Researcher: The target is a proteinase inhibitor from a flowering plant, with this sequence: MSGPHCFGKQAWPELLGEKAEVAKETIERENPSVRARFIKQGHYRTMDYRCDRVWVWTTEGQTGVVVEVPKVG

The starting design is an antibody Fv, with heavy (HC) and light (LC) chains each numbered sequentially: VH: QVQLVQSGAEVKKPGSSVKVSCKASGYTFSDFEIHWVRQAPGQGLEWMGVIIPSSGDADYNQRFKGRVTITADESTSTAYMELSSLRSEDTAVYYCARSGDYYDFIAYWGQGTLVTVSS VL: DIVMTQTPLSLSVTPGQPASISCRSSRSLLNILGNNMLHWYLQKPGQSPQLLIYKASNRHIGVPDRFSGSGSGTDFTLKISRVEAEDVGVYYCSQKLQELRTFGQGTKLEIK

Co-folded model of the target and the binder:
Amino acid sequence: MSGPHCFGKQAWPELLGEKAEVAKETIERENPSVRARFIKQGHYRTMDYRCDRVWVWTTEGQTGVVVEVPKVG
Amino acid sequence: QVQLVQSGAEVKKPGSSVKVSCKASGYTFSDFEIHWVRQAPGQGLEWMGVIIPSSGDADYNQRFKGRVTITADESTSTAYMELSSLRSEDTAVYYCARSGDYYDFIAYWGQGTLVTVSS
Amino acid sequence: DIVMTQTPLSLSVTPGQPASISCRSSRSLLNILGNNMLHWYLQKPGQSPQLLIYKASNRHIGVPDRFSGSGSGTDFTLKISRVEAEDVGVYYCSQKLQELRTFGQGTKLEIK
Repeated sequence: MSGPHCFGKQAWPELLGEKAEVAKETIERENPSVRARFIKQGHYRTMDYRCDRVWVWTTEGQTGVVVEVPKVG
Repeated sequence: QVQLVQSGAEVKKPGSSVKVSCKASGYTFSDFEIHWVRQAPGQGLEWMGVIIPSSGDADYNQRFKGRVTITADESTSTAYMELSSLRSEDTAVYYCARSGDYYDFIAYWGQGTLVTVSS
Repeated sequence: DIVMTQTPLSLSVTPGQPASISCRSSRSLLNILGNNMLHWYLQKPGQSPQLLIYKASNRHIGVPDRFSGSGSGTDFTLKISRVEAEDVGVYYCSQKLQELRTFGQGTKLEIK
């Protein structure tokens, strides 16, 4: 059967275009089991999958605005 | 071809800080995580934290939170680890290491930097 | 924290003989994609650690096929079919299921 499951909210379509700082605060408040991790648009994420991580692509790293829908993975 | 070259050994007094550098070459620095792992004499490996160089986003082992700062300079392809409020227990070899190409595992290691904390 | 427990902590092997090292985690390392997030490293004397096996059973580039990994969930094994002199060092298992990476205590392999 399948392995462990990810719990809680899994995606934040409403944060597209939002400020990076607000997105992190919102994500971690709404799902306390995850950490938001910033990556600058145009750069790679790792190819692994983790239930405790939400990748947040932004225009300027830890600042700027969210450019892709944040999702657990 | 991937190469991580660290700064040289340091001797420090308790209460001071140390900043170890890790210069990367042979790949696109901004695209891969850099991890820091330490090893006290005769002991095993202890993960300290990680940085995503493109964003500067760093995350830390809770055990070191408040004393460790990990940064990256994309223009020089160099990551840094600074450990403050040094104690004798911080005497260790400090390694930087890069994640693998497609997997979030540590694959390429620097040569290590010995930091000795003595009064 | 996910605790990684290795046995034995020390192993003395006659050249040409097999060796086996066990690693047990305090929780399952199987992720939602069905991968066991367990990795094996070798640290040869005076050297930095090097990756041997990733995701329980996959050999990293350049690792001889006498090294193999197996196991799933909480119990994992590294085997060396015929130990050679260059295999001397300390073997560590490590997990990356979570952001906080943890390592086993290490298994020192020596030649008799």

How does it sit?

Modeller: CDR-H2 lies along the target's R35–K40 strand, while CDR-H3, CDR-L1 and CDR-L3 meet its loop around T46–D52. Residues marked HC or LC are the binder's, and unmarked ones are the target's. All structures and binding effects here are computer predictions, not laboratory measurements.

Researcher: What does HC D59I + LC L33F do? HC D59 in CDR-H2 forms a salt bridge with R35, and LC L33 in CDR-L1 rests against Y49.

Modeller: Predicted binding is much weaker than for the starting design, which remains the running best. No reliable pose emerges. Isoleucine cannot pair with arginine's charge, though the bulkier phenylalanine may also matter.

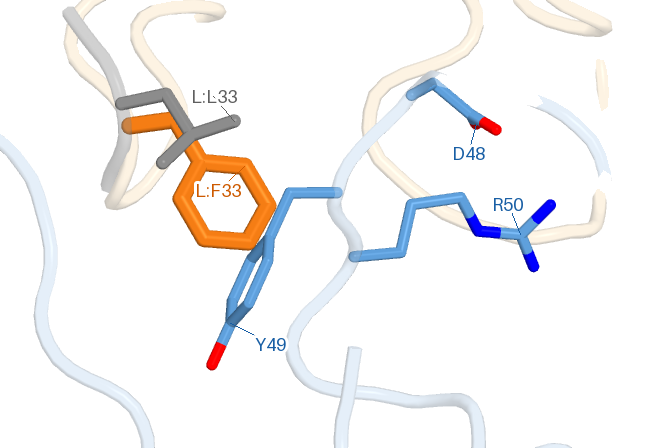
LC L33F on the earlier pose near target D48, Y49 and R50, with the old side chain gray, the new orange and the target blue. These views use one predicted model apiece and draw its polar contacts as dashes; the discussion ignores those that don't recur across predictions.

Researcher: And HC D31F + LC I32Y? HC D31 in CDR-H1 hydrogen-bonds to H43 and touches Y44, while LC I32 in CDR-L1 contacts Y49.

Modeller: A large predicted loss, with the placement uncertain. Phenylalanine cannot keep the hydrogen bond, and either ring might crowd the interface.

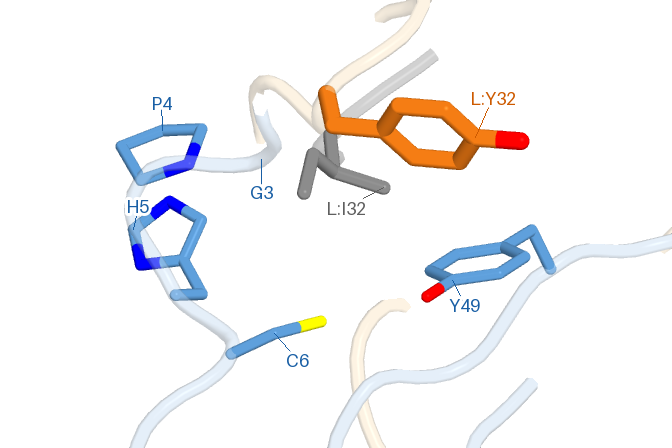
LC I32Y near target G3, P4, H5, C6 and Y49.

Researcher: Take HC S55D + LC L30V. HC S55 in CDR-H2 nestles against F38, I39 and G61, hydrogen-bonding to the F38 backbone and, through its own backbone, to Q62. LC L30 grazes G3 and P4.

Modeller: This is computed to be strongly unfavorable, and the pose is unresolved. Serine's snug site may not accept a larger, charged group.

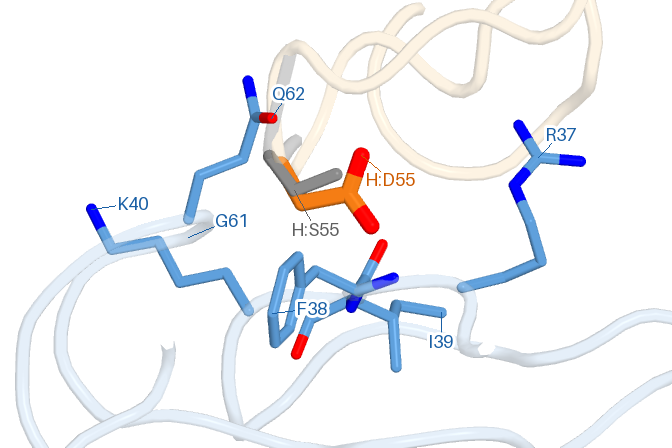
HC S55D on the earlier pose, with target R37–K40, G61 and Q62.

Researcher: What about HC D59A + LC Q98E? The first replaces R35's partner, and LC Q98 in CDR-L3 only brushes R50 and D52.

Modeller: The modelled interaction gets far weaker, without a dependable pose. Even a small replacement removes the salt bridge, and the glutamate could be repelled by D52.

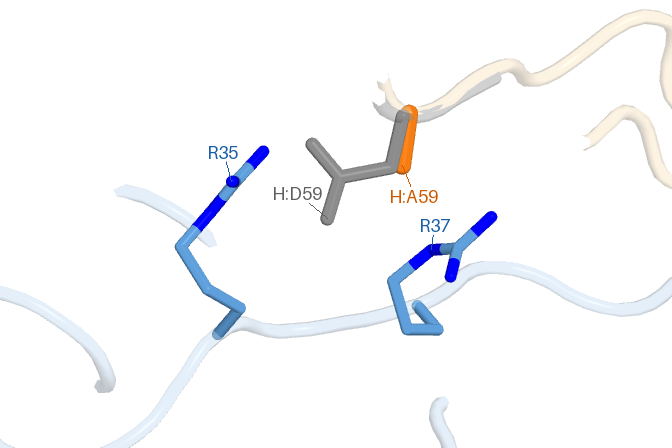
HC D59A on the earlier pose, with target R35 and R37.

Researcher: Consider HC D57E + LC L33F. HC D57 in CDR-H2 forms a salt bridge with R37, hydrogen-bonds with R37 and the F38 backbone, and touches Q62. LC L33 is Y49's neighbor.

Modeller: Predicted binding is much weaker, and no pose is convincing. Glutamate keeps the charge but may reach too far for that network. However, LC L33F appeared in an earlier loss and could be responsible.

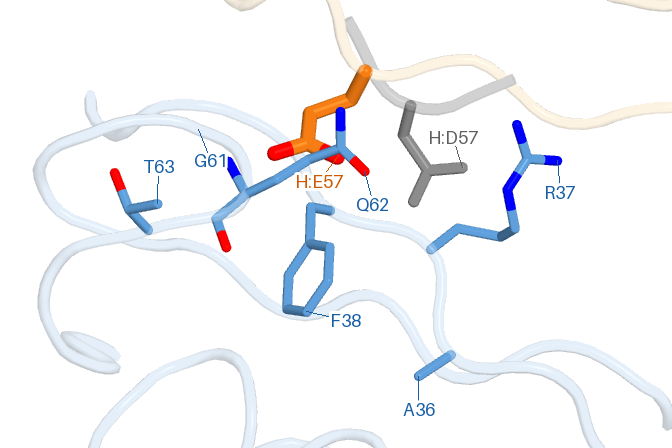
HC D57E on the earlier pose, with target A36–F38 and G61–T63.

Researcher: How does HC G100K + LC Q98E fare? HC G100 in CDR-H3 has no lasting target contact, and LC Q98 lightly meets R50 and D52.

Modeller: It gives a large predicted loss and no trustworthy pose. The old contacts explain little, though replacing glycine might distort CDR-H3.

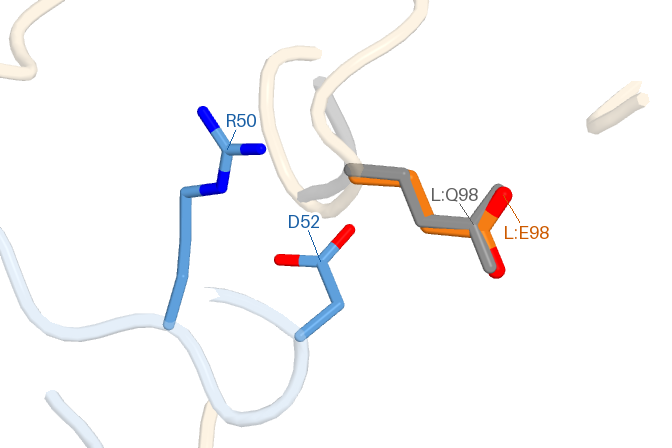
LC Q98E on the earlier pose, with target R50 and D52.

Researcher: And HC Y103S + LC I32P? HC Y103 in CDR-H3 makes no consistent target contact, while LC I32 leans on Y49.

Modeller: Predicted binding is much stronger, so this becomes the running best and both substitutions carry forward. LC P32 contacts C51 as well as Y49, and HC S103 skims T46 and M47. Proline may steady CDR-L1, and serine may relieve crowding, but their shares cannot be separated.

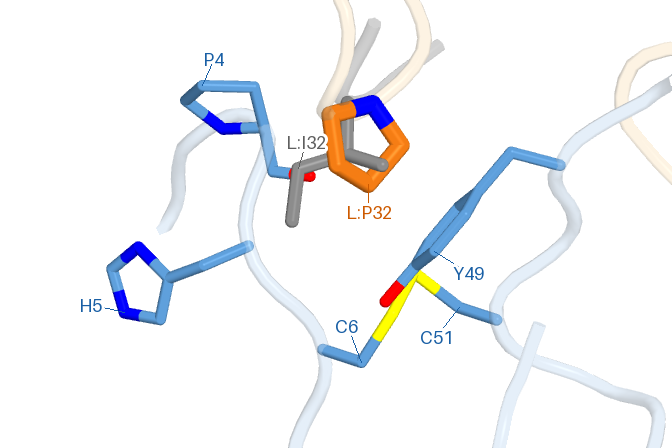
LC I32P with target P4, H5, C6, Y49 and C51.

Researcher: From there, what does HC I52L + HC S103T do? HC I52 in CDR-H2 sits against R37 and W55, and HC S103 has those faint contacts with T46 and M47.

Modeller: It is computed to be unfavorable and is dropped. Leucine meets I39 instead, and threonine only grazes T46. HC E33 gains a salt bridge with R37, but HC S54 loses its hydrogen bond to the K40 backbone, and HC D57 loses those to R37 and F38. Leucine's different branching may shift CDR-H2 along the strand.

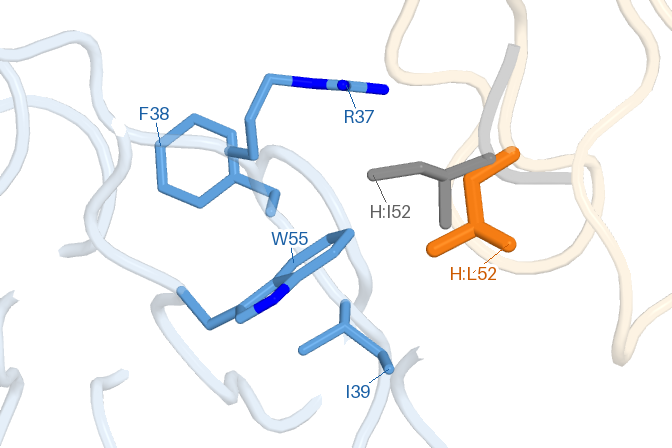
HC I52L with target R37, F38, I39 and W55.

Researcher: Take HC D31H + HC D59F, replacing the aspartates that bond with H43 and R35.

Modeller: The modelled interaction gets much weaker, leaving the pose in doubt. Both carboxylates give way to rings, so either polar contact could be the costly loss.

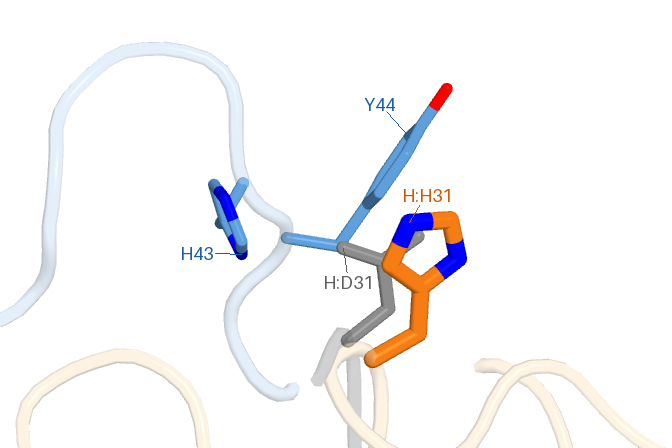
HC D31H with target H43 and Y44.

Researcher: What about HC S55E + LC L33I? The serine bonds with F38 and Q62 beside G61, and the leucine touches Y49.

Modeller: A large predicted loss, with no settled pose. Like aspartate, glutamate may be too big for serine's site, although isoleucine could also fit Y49 less well.

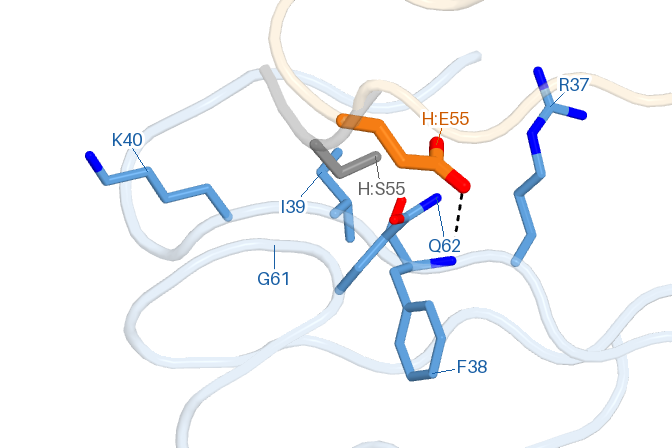
HC S55E with target R37–K40, G61 and Q62.

Researcher: And HC D31G + LC L97G? HC D31 contacts H43 and Y44, while LC L97 in CDR-L3 just reaches R50.

Modeller: This is computed to be highly unfavorable, and the binder cannot be placed reliably. Glycine removes the side chain bonding to H43 and may loosen both loops.

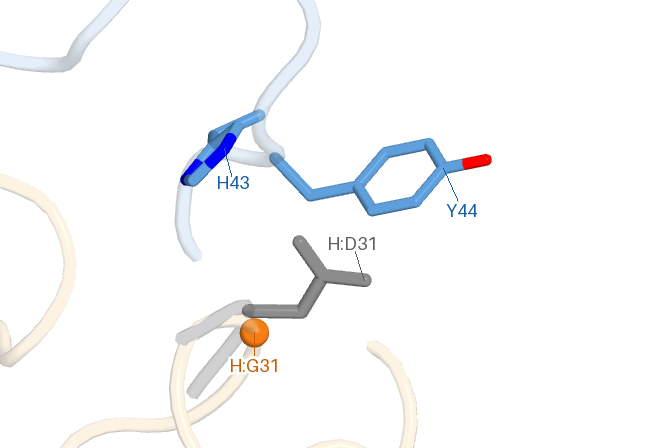
HC D31G with target H43 and Y44.

Researcher: Consider HC S55I + LC N31R. Besides the serine at F38, G61 and Q62, this replaces a CDR-L1 asparagine that hydrogen-bonds to the Y49 backbone.

Modeller: Predicted binding is far weaker, with no credible pose. Isoleucine lacks the hydroxyl and adds bulk, and arginine may be too long to keep asparagine's bond.

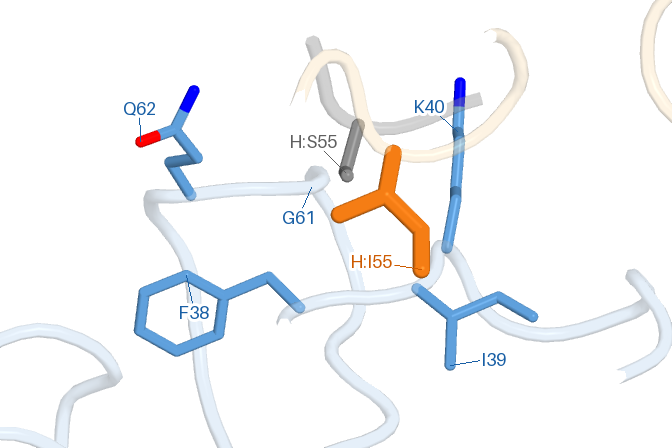
HC S55I on the earlier pose, with target F38–K40, G61 and Q62.

Researcher: How about HC D59Y + LC L33Y, at the partners of R35 and Y49?

Modeller: The predicted loss is large. The binder takes a different pose, with HC Y59 against M47 and LC Y33 against G42. Losing the salt bridge or adding bulk may disfavor the original arrangement.

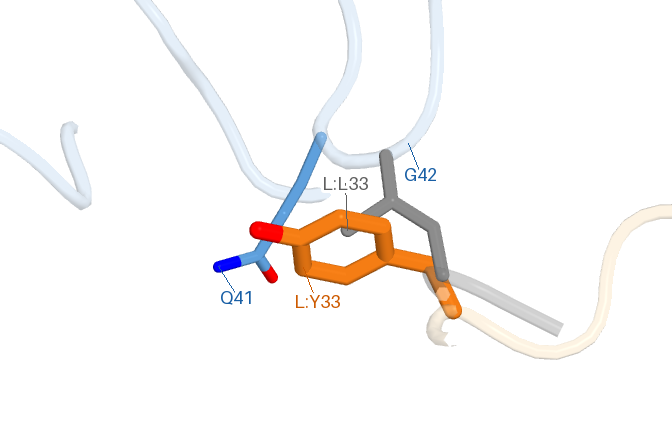
LC L33Y near target Q41 and G42, with the old binder laid onto the new pose.

Researcher: What does HC D31N + HC D104T do? HC D31 meets H43 and Y44, and HC D104 in CDR-H3 lies against D48 in the running best.

Modeller: The modelled interaction gets weaker. Threonine still contacts D48, but asparagine only brushes H43, and HC S54 loses its bond to the K40 backbone. Since asparagine resembles aspartate in shape, charge may matter at HC 31, though the threonine could contribute.

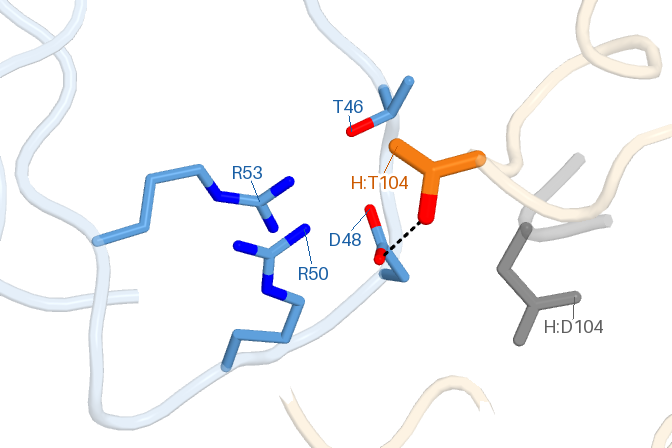
HC D104T with target T46, D48, R50 and R53, with the old binder laid onto the new pose.

Researcher: And LC L97V + LC R101Y, both in CDR-L3? The leucine grazes R50, and the arginine sits near that same positive side chain.

Modeller: A large predicted gain makes this the running best, with both substitutions kept. Valine still grazes R50, and tyrosine has no persistent target contact. Elsewhere, HC D104 gains hydrogen bonds to T46 and, through its backbone, D48, while LC M37 now touches D48. Relieving charge repulsion plausibly lets this target loop settle closer, although neither substitution appears alone.

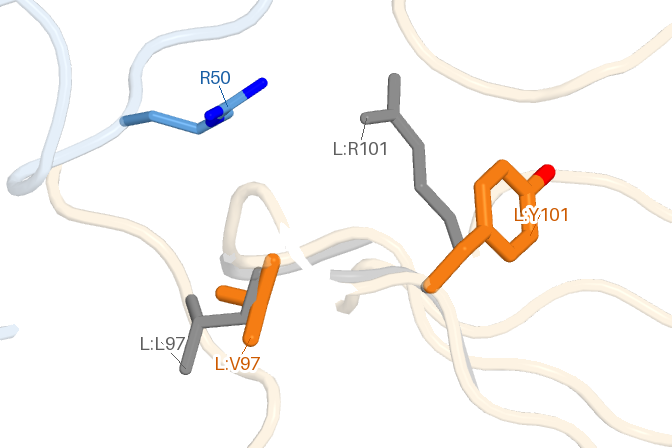
LC L97V and LC R101Y with target R50.

Researcher: What about LC L30I + LC P32V? LC L30 skims P4, while LC P32 contacts Y49 and C51 and shares a backbone hydrogen bond with G3.

Modeller: Predicted binding is much weaker, so neither is kept. Isoleucine makes no regular contact, and valine meets P4 and Y49 but loses G3 and C51. HC D104 also loses T46 and its hydrogen bond to D48. This fits the idea that proline holds a useful loop shape.

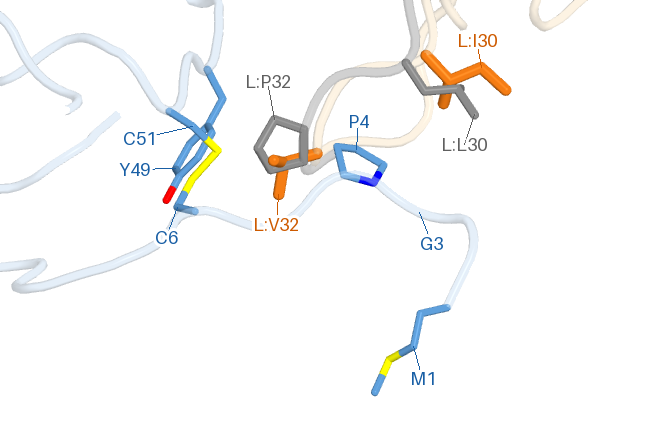
LC P32V and LC L30I with target M1, G3, P4, C6, Y49 and C51.

Researcher: Which design comes out best overall?

Modeller: The one carrying HC Y103S + LC I32P + LC L97V + LC R101Y. Its interface is confidently modelled, and predicted binding is far stronger than at the start. Its sequence is: VH: QVQLVQSGAEVKKPGSSVKVSCKASGYTFSDFEIHWVRQAPGQGLEWMGVIIPSSGDADYNQRFKGRVTITADESTSTAYMELSSLRSEDTAVYYCARSGDYSDFIAYWGQGTLVTVSS VL: DIVMTQTPLSLSVTPGQPASISCRSSRSLLNPLGNNMLHWYLQKPGQSPQLLIYKASNRHIGVPDRFSGSGSGTDFTLKISRVEAEDVGVYYCSQKVQELYTFGQGTKLEIK

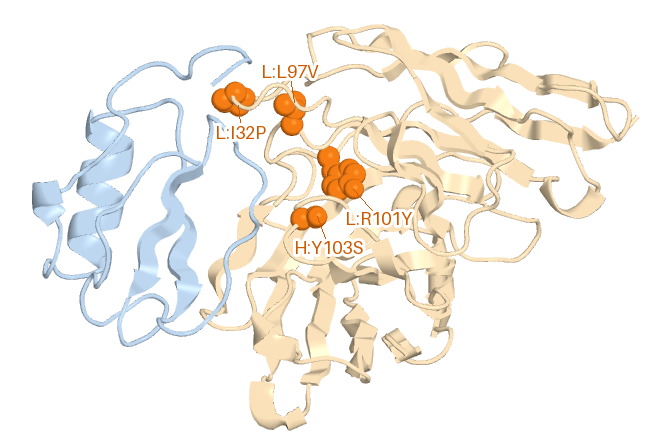
The final complex, with the target pale blue, the binder pale orange and the changed side chains as orange spheres.

Researcher: So what does this target want from a binder?

Modeller: The predictions favor a close, largely polar fit along the R35–K40 strand: aspartates at HC 57 and HC 59 for R37 and R35, small hydroxyl side chains at HC 54 and HC 55 for the target backbone, and isoleucine at HC 52 against R37 and W55. Nearby, H43 pairs with HC D31.

Along the target's loop, they favor aromatic HC Y102 against Y44 and M47, a small residue at HC 103, and HC D104 bonding with T46 and R53. LC K55 pairs with D48, and acidic LC E99 with R37 and R50. Around Y49, they favor LC N31 for hydrogen bonding, with LC P32 and LC L33 for compact nonpolar contact.

They argue against enlarging HC S55, removing the acids at HC 31 or HC 59, putting aromatics at LC 32 or LC 33, and keeping a positive charge at LC 101 beside R50. Because every variant pairs substitutions, each single-position preference remains an inference.